Designing a minibinder for a PRC-barrel protein

The target is a PRC-barrel domain-containing protein from Candidatus Bathyarchaeota.

Target sequence, possibly a single domain: MTIVEQLHNKKVITKDEIEVGSISGAVMDDQWRITHLHLALNNETTHKLKYIKPMMGHVNLCLPVHIIENKNEAIYLTKTLEEIKILPGCKTH

Starting design, an 84-residue minibinder: DDEEEEEEIYKHYFVVPLSPSAKKKMKKDPEEFLKTPPSSENGYSIKFELDKKGSKKDRIKVKSTLYDKNGNILEEGYFFVLLN

A model of the two together, with the target as the first chain:
Amino acid sequence: MTIVEQLHNKKVITKDEIEVGSISGAVMDDQWRITHLHLALNNETTHKLKYIKPMMGHVNLCLPVHIIENKNEAIYLTKTLEEIKILPGCKTH
Amino acid sequence: DDEEEEEEIYKHYFVVPLSPSAKKKMKKDPEEFLKTPPSSENGYSIKFELDKKGSKKDRIKVKSTLYDKNGNILEEGYFFVLLN
Repeated sequence: MTIVEQLHNKKVITKDEIEVGSISGAVMDDQWRITHLHLALNNETTHKLKYIKPMMGHVNLCLPVHIIENKNEAIYLTKTLEEIKILPGCKTH
Repeated sequence: DDEEEEEEIYKHYFVVPLSPSAKKKMKKDPEEFLKTPPSSENGYSIKFELDKKGSKKDRIKVKSTLYDKNGNILEEGYFFVLLN
């Protein structure tokens, strides 16, 4: 059991072993359960996925919790880089 | 400037948007909602505390603390809940 802030800045690694960014936040419900994680894309992945890089901050993707595996050092996805490119940008839910 | 302040928060802090029902509860009574932390396991528990000085109408700063089964503090941190 851990506090959610320990997820902050954890690396996110795809099924095909690509580091795509880091965790910047989490969407929570009224029982304080995480439903999505916010992935702040690194610059390399932002360009690879053809997003427009903002002047400040990062492009954030919303990762539903069922595609992630949290480990001590990093978060691993059950999806490849190609598969995550269809994920929506982060919206409050 | 409010927009520059928000960007510093996103840069340095874990941010927590809430589901619509959770957002409603937080807006109604933030201290009461923060008293209902995640379920504990094996005697471990989490406490949420409102940081009034760090909070504004559209965002709430929360201190979280993880306790072990003996009441020792294992982890401490802050996050912001966004209400807009």

Nothing here is measured in a lab; structures and outcomes alike are computed predictions.

Problem: Trial 1, briefly: S45P with E76L, and binding?

Solution: The pair is predicted to impair it. The binder's strand residues Ser45 and Glu76 only graze target Met1 and Ile3, and neither replacement keeps a steady contact. Binder Tyr44 and Ile46 also leave Met1, perhaps because proline, lacking a backbone NH, disturbs the strand between them. The starting sequence remains the working design.

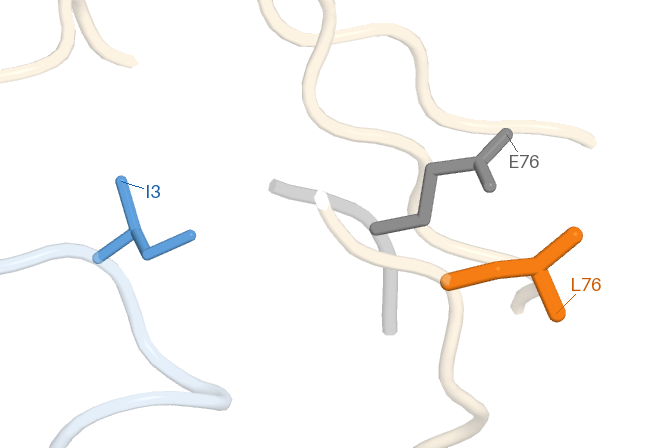
E76L near target Ile3, with the old side chain in gray, the new one in orange and target residues in blue. These views use one predicted model apiece and draw its polar contacts as dashes; the discussion ignores those that don't recur across predictions.

Problem: In trial 2, does the S19T variant lose affinity for the target?

Solution: No, it is predicted to gain affinity. Like serine, threonine at this binder loop position makes a backbone hydrogen bond with target Met28 and rests against Asp29. Elsewhere, binder Phe33 gains a backbone hydrogen bond to target Trp32. The local contacts do not explain the gain, though a β-branched side chain may steady the end of the first strand. S19T enters the working design.

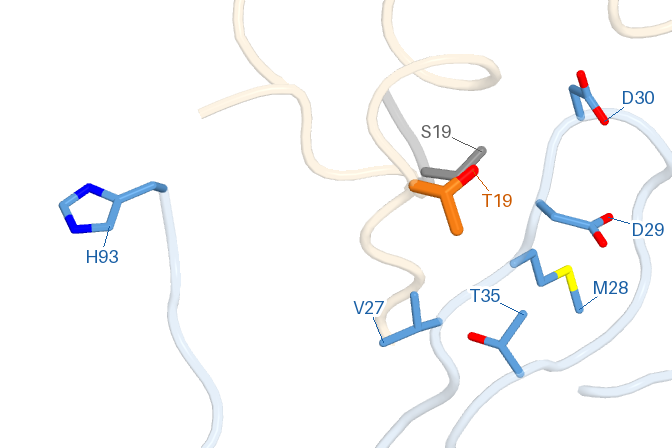
S19T with target Val27, Met28, Asp29 and Asp30.

Problem: Is the F14Q variant of trial 3 worth pursuing for binding?

Solution: No, it is predicted to bind far worse. The binder's loop residue Phe14 nestles among target Val4, Glu5, Leu7, His8 and Ser24 to Ala26. With glutamine, the complex cannot be modelled reliably. A polar amide probably suits this largely nonpolar pocket poorly, and Phe14 stays.

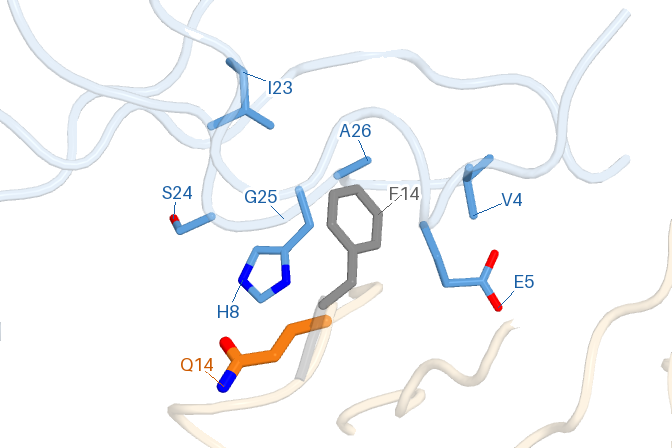
F14Q, laid onto the earlier design's pose, with target Val4, Glu5, His8 and Ile23 to Ala26.

Problem: With F33I and F48M in trial 4, is the interaction likely to be reinforced?

Solution: No, it is predicted to be badly undermined. Binder Phe33, in the third helix, lies against target Asp30 and Trp32, whereas isoleucine keeps only the backbone hydrogen bond to Trp32. On the second strand, Met48 still touches Trp32 as Phe48 does, but binder Ser21 loses Asp30. Flat aromatic rings may cradle the tryptophan better, and both are retained.

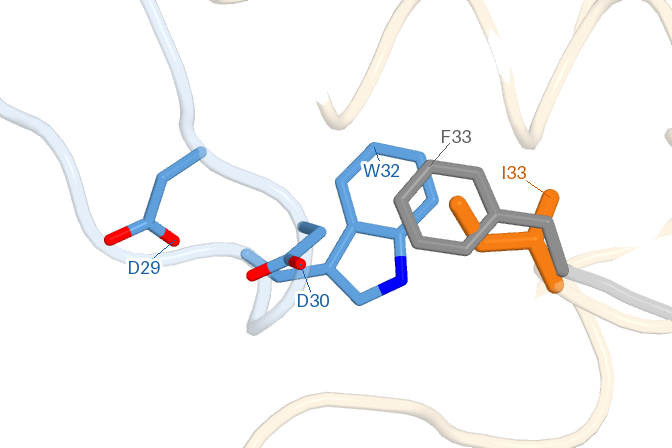
F33I beside target Asp29, Asp30 and Trp32.

Problem: Could S21A and N84Q, in trial 5, cost the binder some of its grip?

Solution: No, the predicted grip stays about the same. In the binder's second helix, Ala21 still touches target Asp30 but cannot make serine's hydrogen bond, which therefore seems dispensable. The binder's last residue merely brushes target His93 as asparagine and Thr92 as glutamine. Neither change is kept.

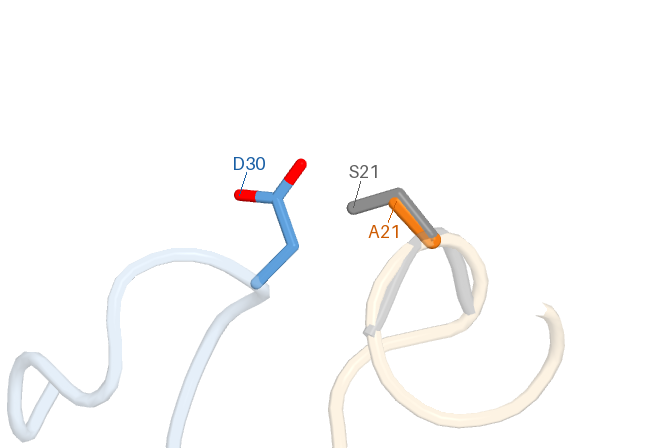
S21A next to target Asp30.

Problem: Trial 6, briefly: F14M with I46L, and binding?

Solution: Together they are predicted to improve it. Binder Met14 keeps phenylalanine's contacts with target Val4, Leu7, His8, Gly25 and Ala26, and trades Glu5 and Ser24 for Ile23. Neighboring binder Tyr13 gains a backbone hydrogen bond to His8, while Leu46 meets target Met1 as isoleucine does. A flexible nonpolar chain may fit the pocket more snugly, though either change could be responsible. Both join the working design.

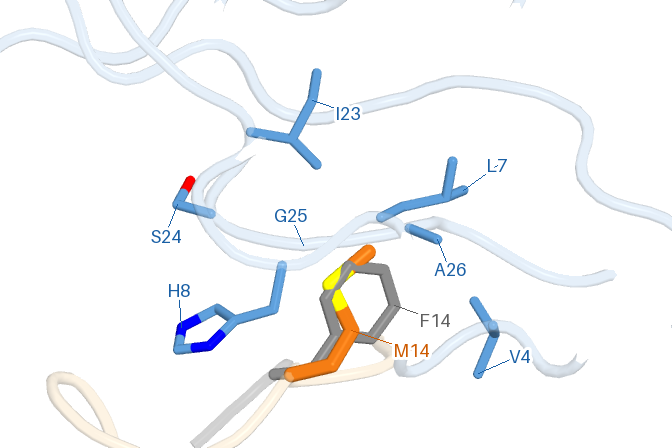
F14M among target Val4, Leu7, His8 and Ile23 to Ala26.

Problem: In trial 7, does the P37A variant lose affinity?

Solution: No, predicted affinity is preserved. This binder loop position only skims target Trp32, whether proline or alanine, so the ring probably contributes little. Binder Glu4 gains contact with target Met56 and Phe79 slips off Trp32, with no clear net effect. The working design is unchanged.

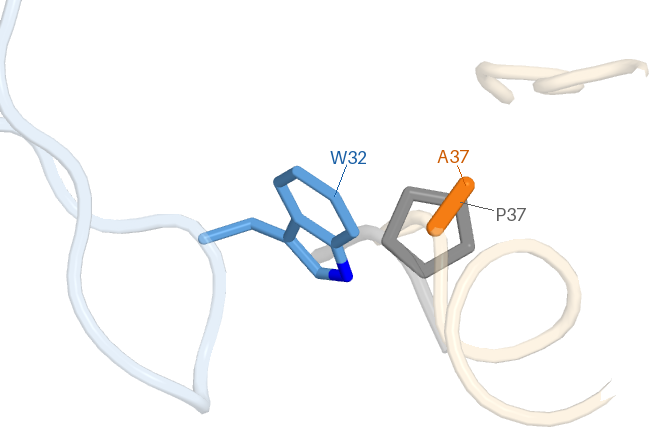
P37A near target Trp32.

Problem: Is the trial 8 variant, with P17V, P37A and S64E, worth pursuing?

Solution: Yes, it is predicted to bind better. In the binder's first strand, Pro17 pairs with the backbone of target Met28. Valine keeps that bond and adds one with Ala26, plausibly through the NH that proline lacks. On the third strand, Ser64 hydrogen-bonds to target Glu5; the longer Glu64 lies along Ile3 and Val4 and bonds to the backbone of Val4 and Glu5, despite Glu5's like charge. Ala37 still only skims Trp32 and is neutral alone, so the gain probably comes from one or both of the others. All three are carried forward.

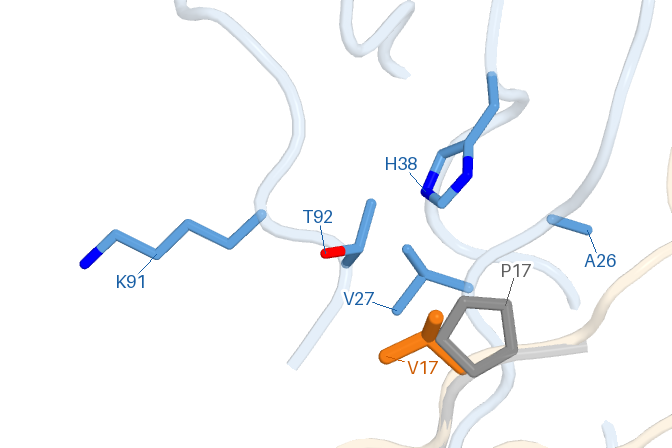
P17V with target Ala26, Val27, His38, Lys91 and Thr92.

Problem: With Y10R and H12R in trial 9, is the interaction likely to be reinforced?

Solution: Yes, it is predicted to be reinforced. Both sit in the binder's first helix. Arg10 keeps tyrosine's backbone hydrogen bond to target His8 and adds a bond to the backbone of Thr92. Arg12 makes a backbone hydrogen bond to His8, which histidine only grazes. Binder Val17 also gains contact with Thr92 and His93, so arginine's reach may help gather in the target's C-terminal tail. The working design takes both.

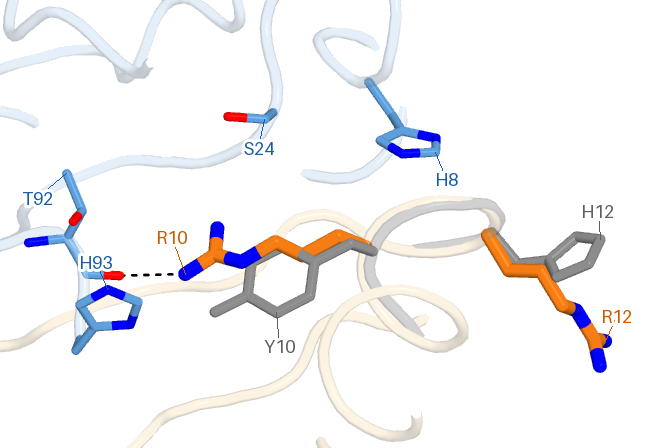
Y10R and H12R with target His8, Ser24, Thr92 and His93.

Problem: Could V16D, E64V and E75D, in trial 10, cost the binder some grip?

Solution: Yes, the predicted grip loosens greatly. In the binder's first strand, Asp16 hydrogen-bonds to target Ala26 but gives up valine's nonpolar contact with Met28. Val64 cannot make glutamate's bonds to the backbone of target Val4 and Glu5. On the fourth strand, the shorter Asp75 loses Glu75's hold on target Thr2 and Ile3. Any of these losses could matter, and the set is dropped.

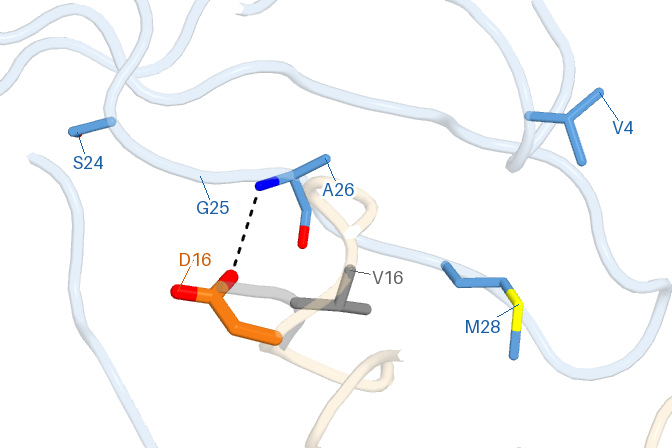
V16D with target Val4, Ser24 to Ala26, and Met28.

Problem: Trial 11, briefly: P38K with L66A, and binding?

Solution: No real effect is predicted. In a binder loop, Lys38 gives up proline's contact with target Trp32, and on the third strand Ala66 only brushes the target Met1 that leucine rests on. Binder Glu75 moves its hydrogen bonding from target Thr2 and Ile3 to Gln6. These contacts appear dispensable or easily compensated. Neither change is adopted.

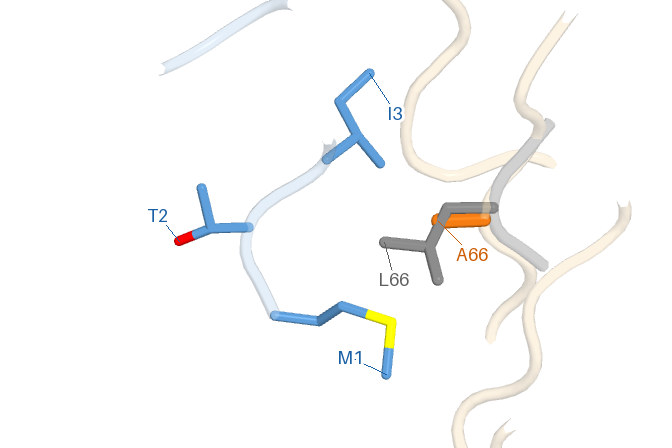
L66A near target Met1, Thr2 and Ile3.

Problem: In trial 12, does the variant with E4D, S21G and E64K lose affinity?

Solution: Yes, much of the predicted affinity is lost. In the binder's helices, Asp4 all but loses glutamate's contact with target Met56, and Gly21 loses serine's bond to Asp30. Lys64 forms a salt bridge with target Glu5 but abandons Glu64's backbone bonds. Binder Val15 also unpairs from target Ser24. The salt bridge does not rescue the variant, possibly because those backbone bonds matter more, though glycine may also loosen its helix. All three are discarded.

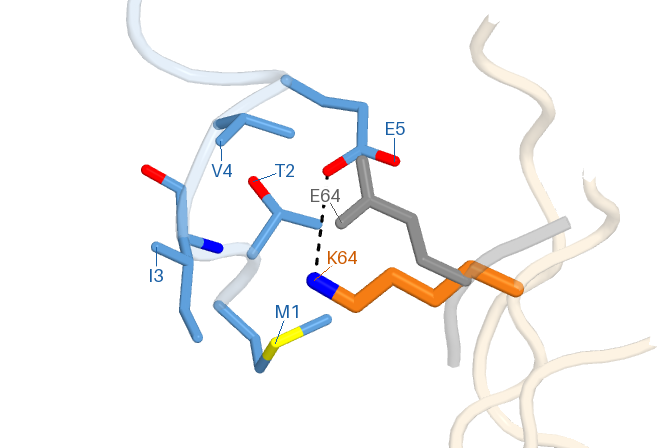
E64K with target Met1 through Glu5.

Problem: Is the trial 13 variant, with E64V and F79M, worth pursuing?

Solution: No, it is predicted to bind far worse. Binder Val64 has no steady contact where glutamate grips target Ile3 to Glu5, while Met79, on the fourth strand, touches Val4 just as phenylalanine does. The contacts point toward position 64, although the lost aromatic ring could also contribute. The working design stands.

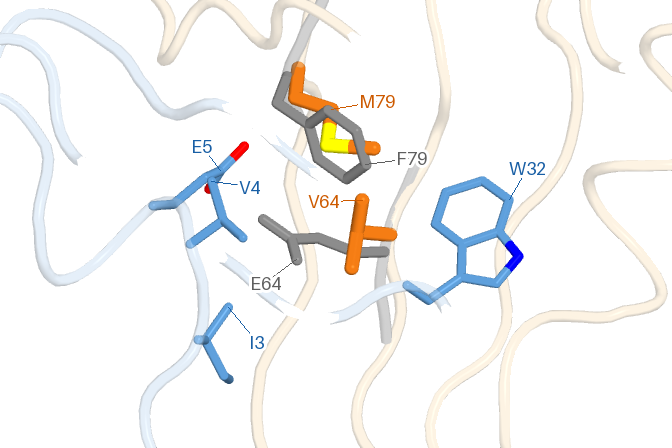
E64V and F79M with target Ile3, Val4, Glu5 and Trp32.

Problem: With M14H and V17T in trial 14, is the interaction likely to be reinforced?

Solution: No, it is predicted to be severely undermined. Binder His14 touches target Val4, Glu5 and His8 but loses methionine's contacts with Leu7, Ile23 and Gly25. Thr17 keeps valine's backbone pairing and hydrogen-bonds to target His38, yet lets go of Lys91 and His93. As with glutamine, polarity at position 14 is a likely culprit, though Thr17 may share the blame. Neither is kept.

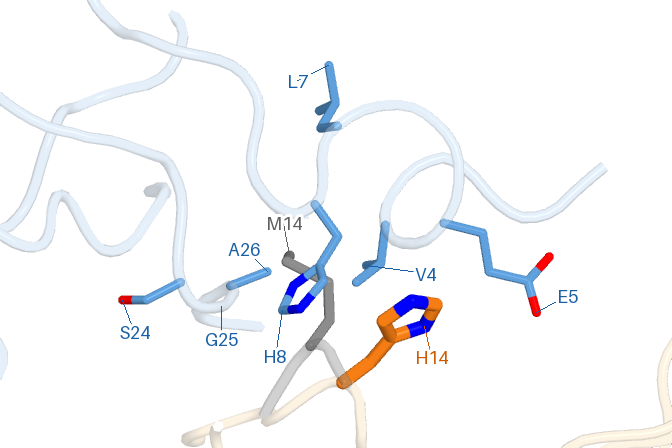
M14H among target Val4, Glu5, Leu7, His8 and Ser24 to Ala26.

Problem: Could L82F, in trial 15, cost the binder some grip?

Solution: No, the predicted grip stays as before. At this position in the binder's fourth strand, leucine and phenylalanine both lean on His93, the target's last residue. The larger ring finds no additional partner, which may explain the tie. Leu82 stays.

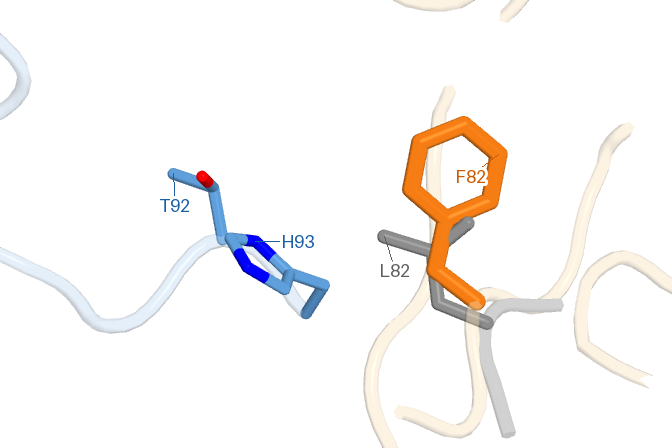
L82F beside target Thr92 and His93.

Problem: Trial 16, briefly: F48Y with E64Y, and binding?

Solution: The pair is predicted to impair it. Binder Tyr48 preserves phenylalanine's contact with target Trp32. Tyr64 lies against target Ile3 and Glu5 without glutamate's backbone hydrogen bonds, and binder Arg10 and Val15 lose their bonds to target Thr92 and Ser24. Bulk seems an incomplete substitute for the carboxylate, although the new hydroxyl at 48 is not tested alone. Both are dropped.

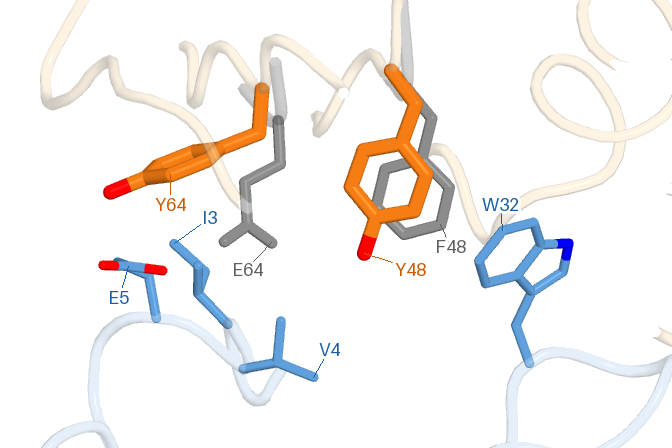
E64Y and F48Y with target Ile3, Val4, Glu5 and Trp32.

Problem: In trial 17, does the variant with M14A and L46H lose affinity?

Solution: Yes, predicted affinity falls. Of methionine's partners in the target pocket, binder Ala14 keeps only His8, and His46 loses leucine's contact with target Met1. Alanine probably leaves the pocket underfilled, while histidine may be too polar to lie against a methionine. The working design keeps Met14 and Leu46.

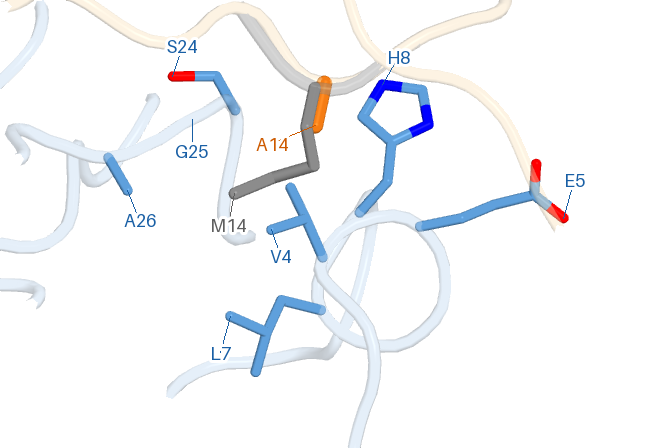
M14A with target Val4, Glu5, Leu7, His8 and Ser24 to Ala26.

Problem: Is the trial 18 variant, with T36L and G77I, worth pursuing?

Solution: No, it is predicted to bind far worse. In the binder's third helix, Leu36 loses threonine's hydrogen bond to target Trp32. On the fourth strand, Gly77 hardly meets the target, whereas isoleucine presses on Thr2, Val4 and Glu5. Binder Arg10 and Val15 lose their bonds to target Thr92 and Ser24, so the extra bulk may nudge the partners out of alignment. Neither change is kept.

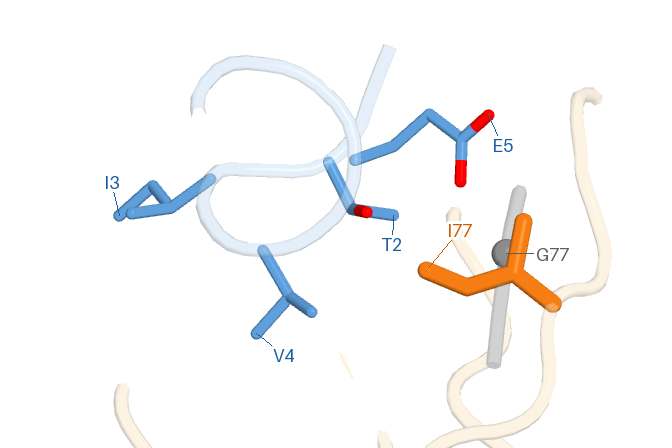
G77I with target Thr2, Ile3, Val4 and Glu5.

The best design overall comes from trial 9 and carries Y10R, H12R, F14M, P17V, S19T, P37A, I46L and S64E. It is predicted to bind far better than the starting design, with a confidently modelled interface.

Final sequence: DDEEEEEEIRKRYMVVVLTPSAKKKMKKDPEEFLKTAPSSENGYSLKFELDKKGSKKDRIKVKETLYDKNGNILEEGYFFVLLN

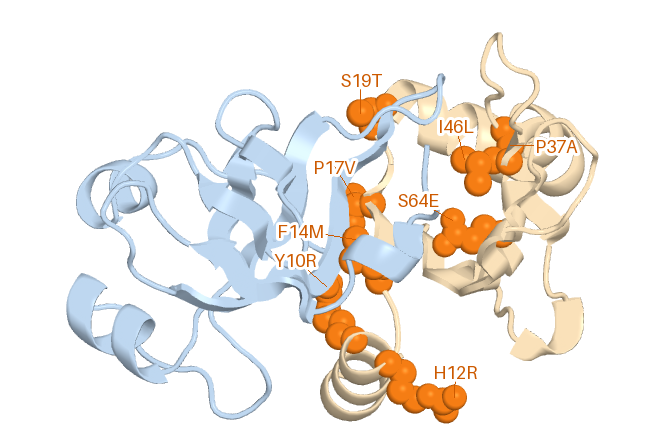
The whole final complex, with the target in pale blue, the binder in pale orange and side chains that differ from the start as orange spheres.

The predictions favor a binder that pairs its backbone with the target's Ser24 to Met28 strand, using β-branched residues at binder positions 15, 17 and 19 and nonpolar Val16 and Leu18 against target Met28. Beside this strand, position 14 needs a sizeable nonpolar side chain, methionine or phenylalanine, for the pocket lined by target Val4, Leu7 and His8.

They also favor glutamate at binder position 64, bonded to the backbone of target Val4 and Glu5, and leucine at 46 against target Met1. Binder Phe33, Phe48 and Thr36 surround target Trp32, while arginines at 10 and 12 engage the target around His8 and Thr92. Most of these preferences rest on combined changes, so individual credit is uncertain. Binder positions 37, 38, 66, 82 and 84 tolerate the replacements tried, as does 21 with alanine.

The clearest thing to avoid is a polar residue at binder position 14. The predictions also disfavor variants with alanine there, with valine, lysine or tyrosine at 64, with proline at 45, with bulk at 77, or without the aromatic rings around target Trp32.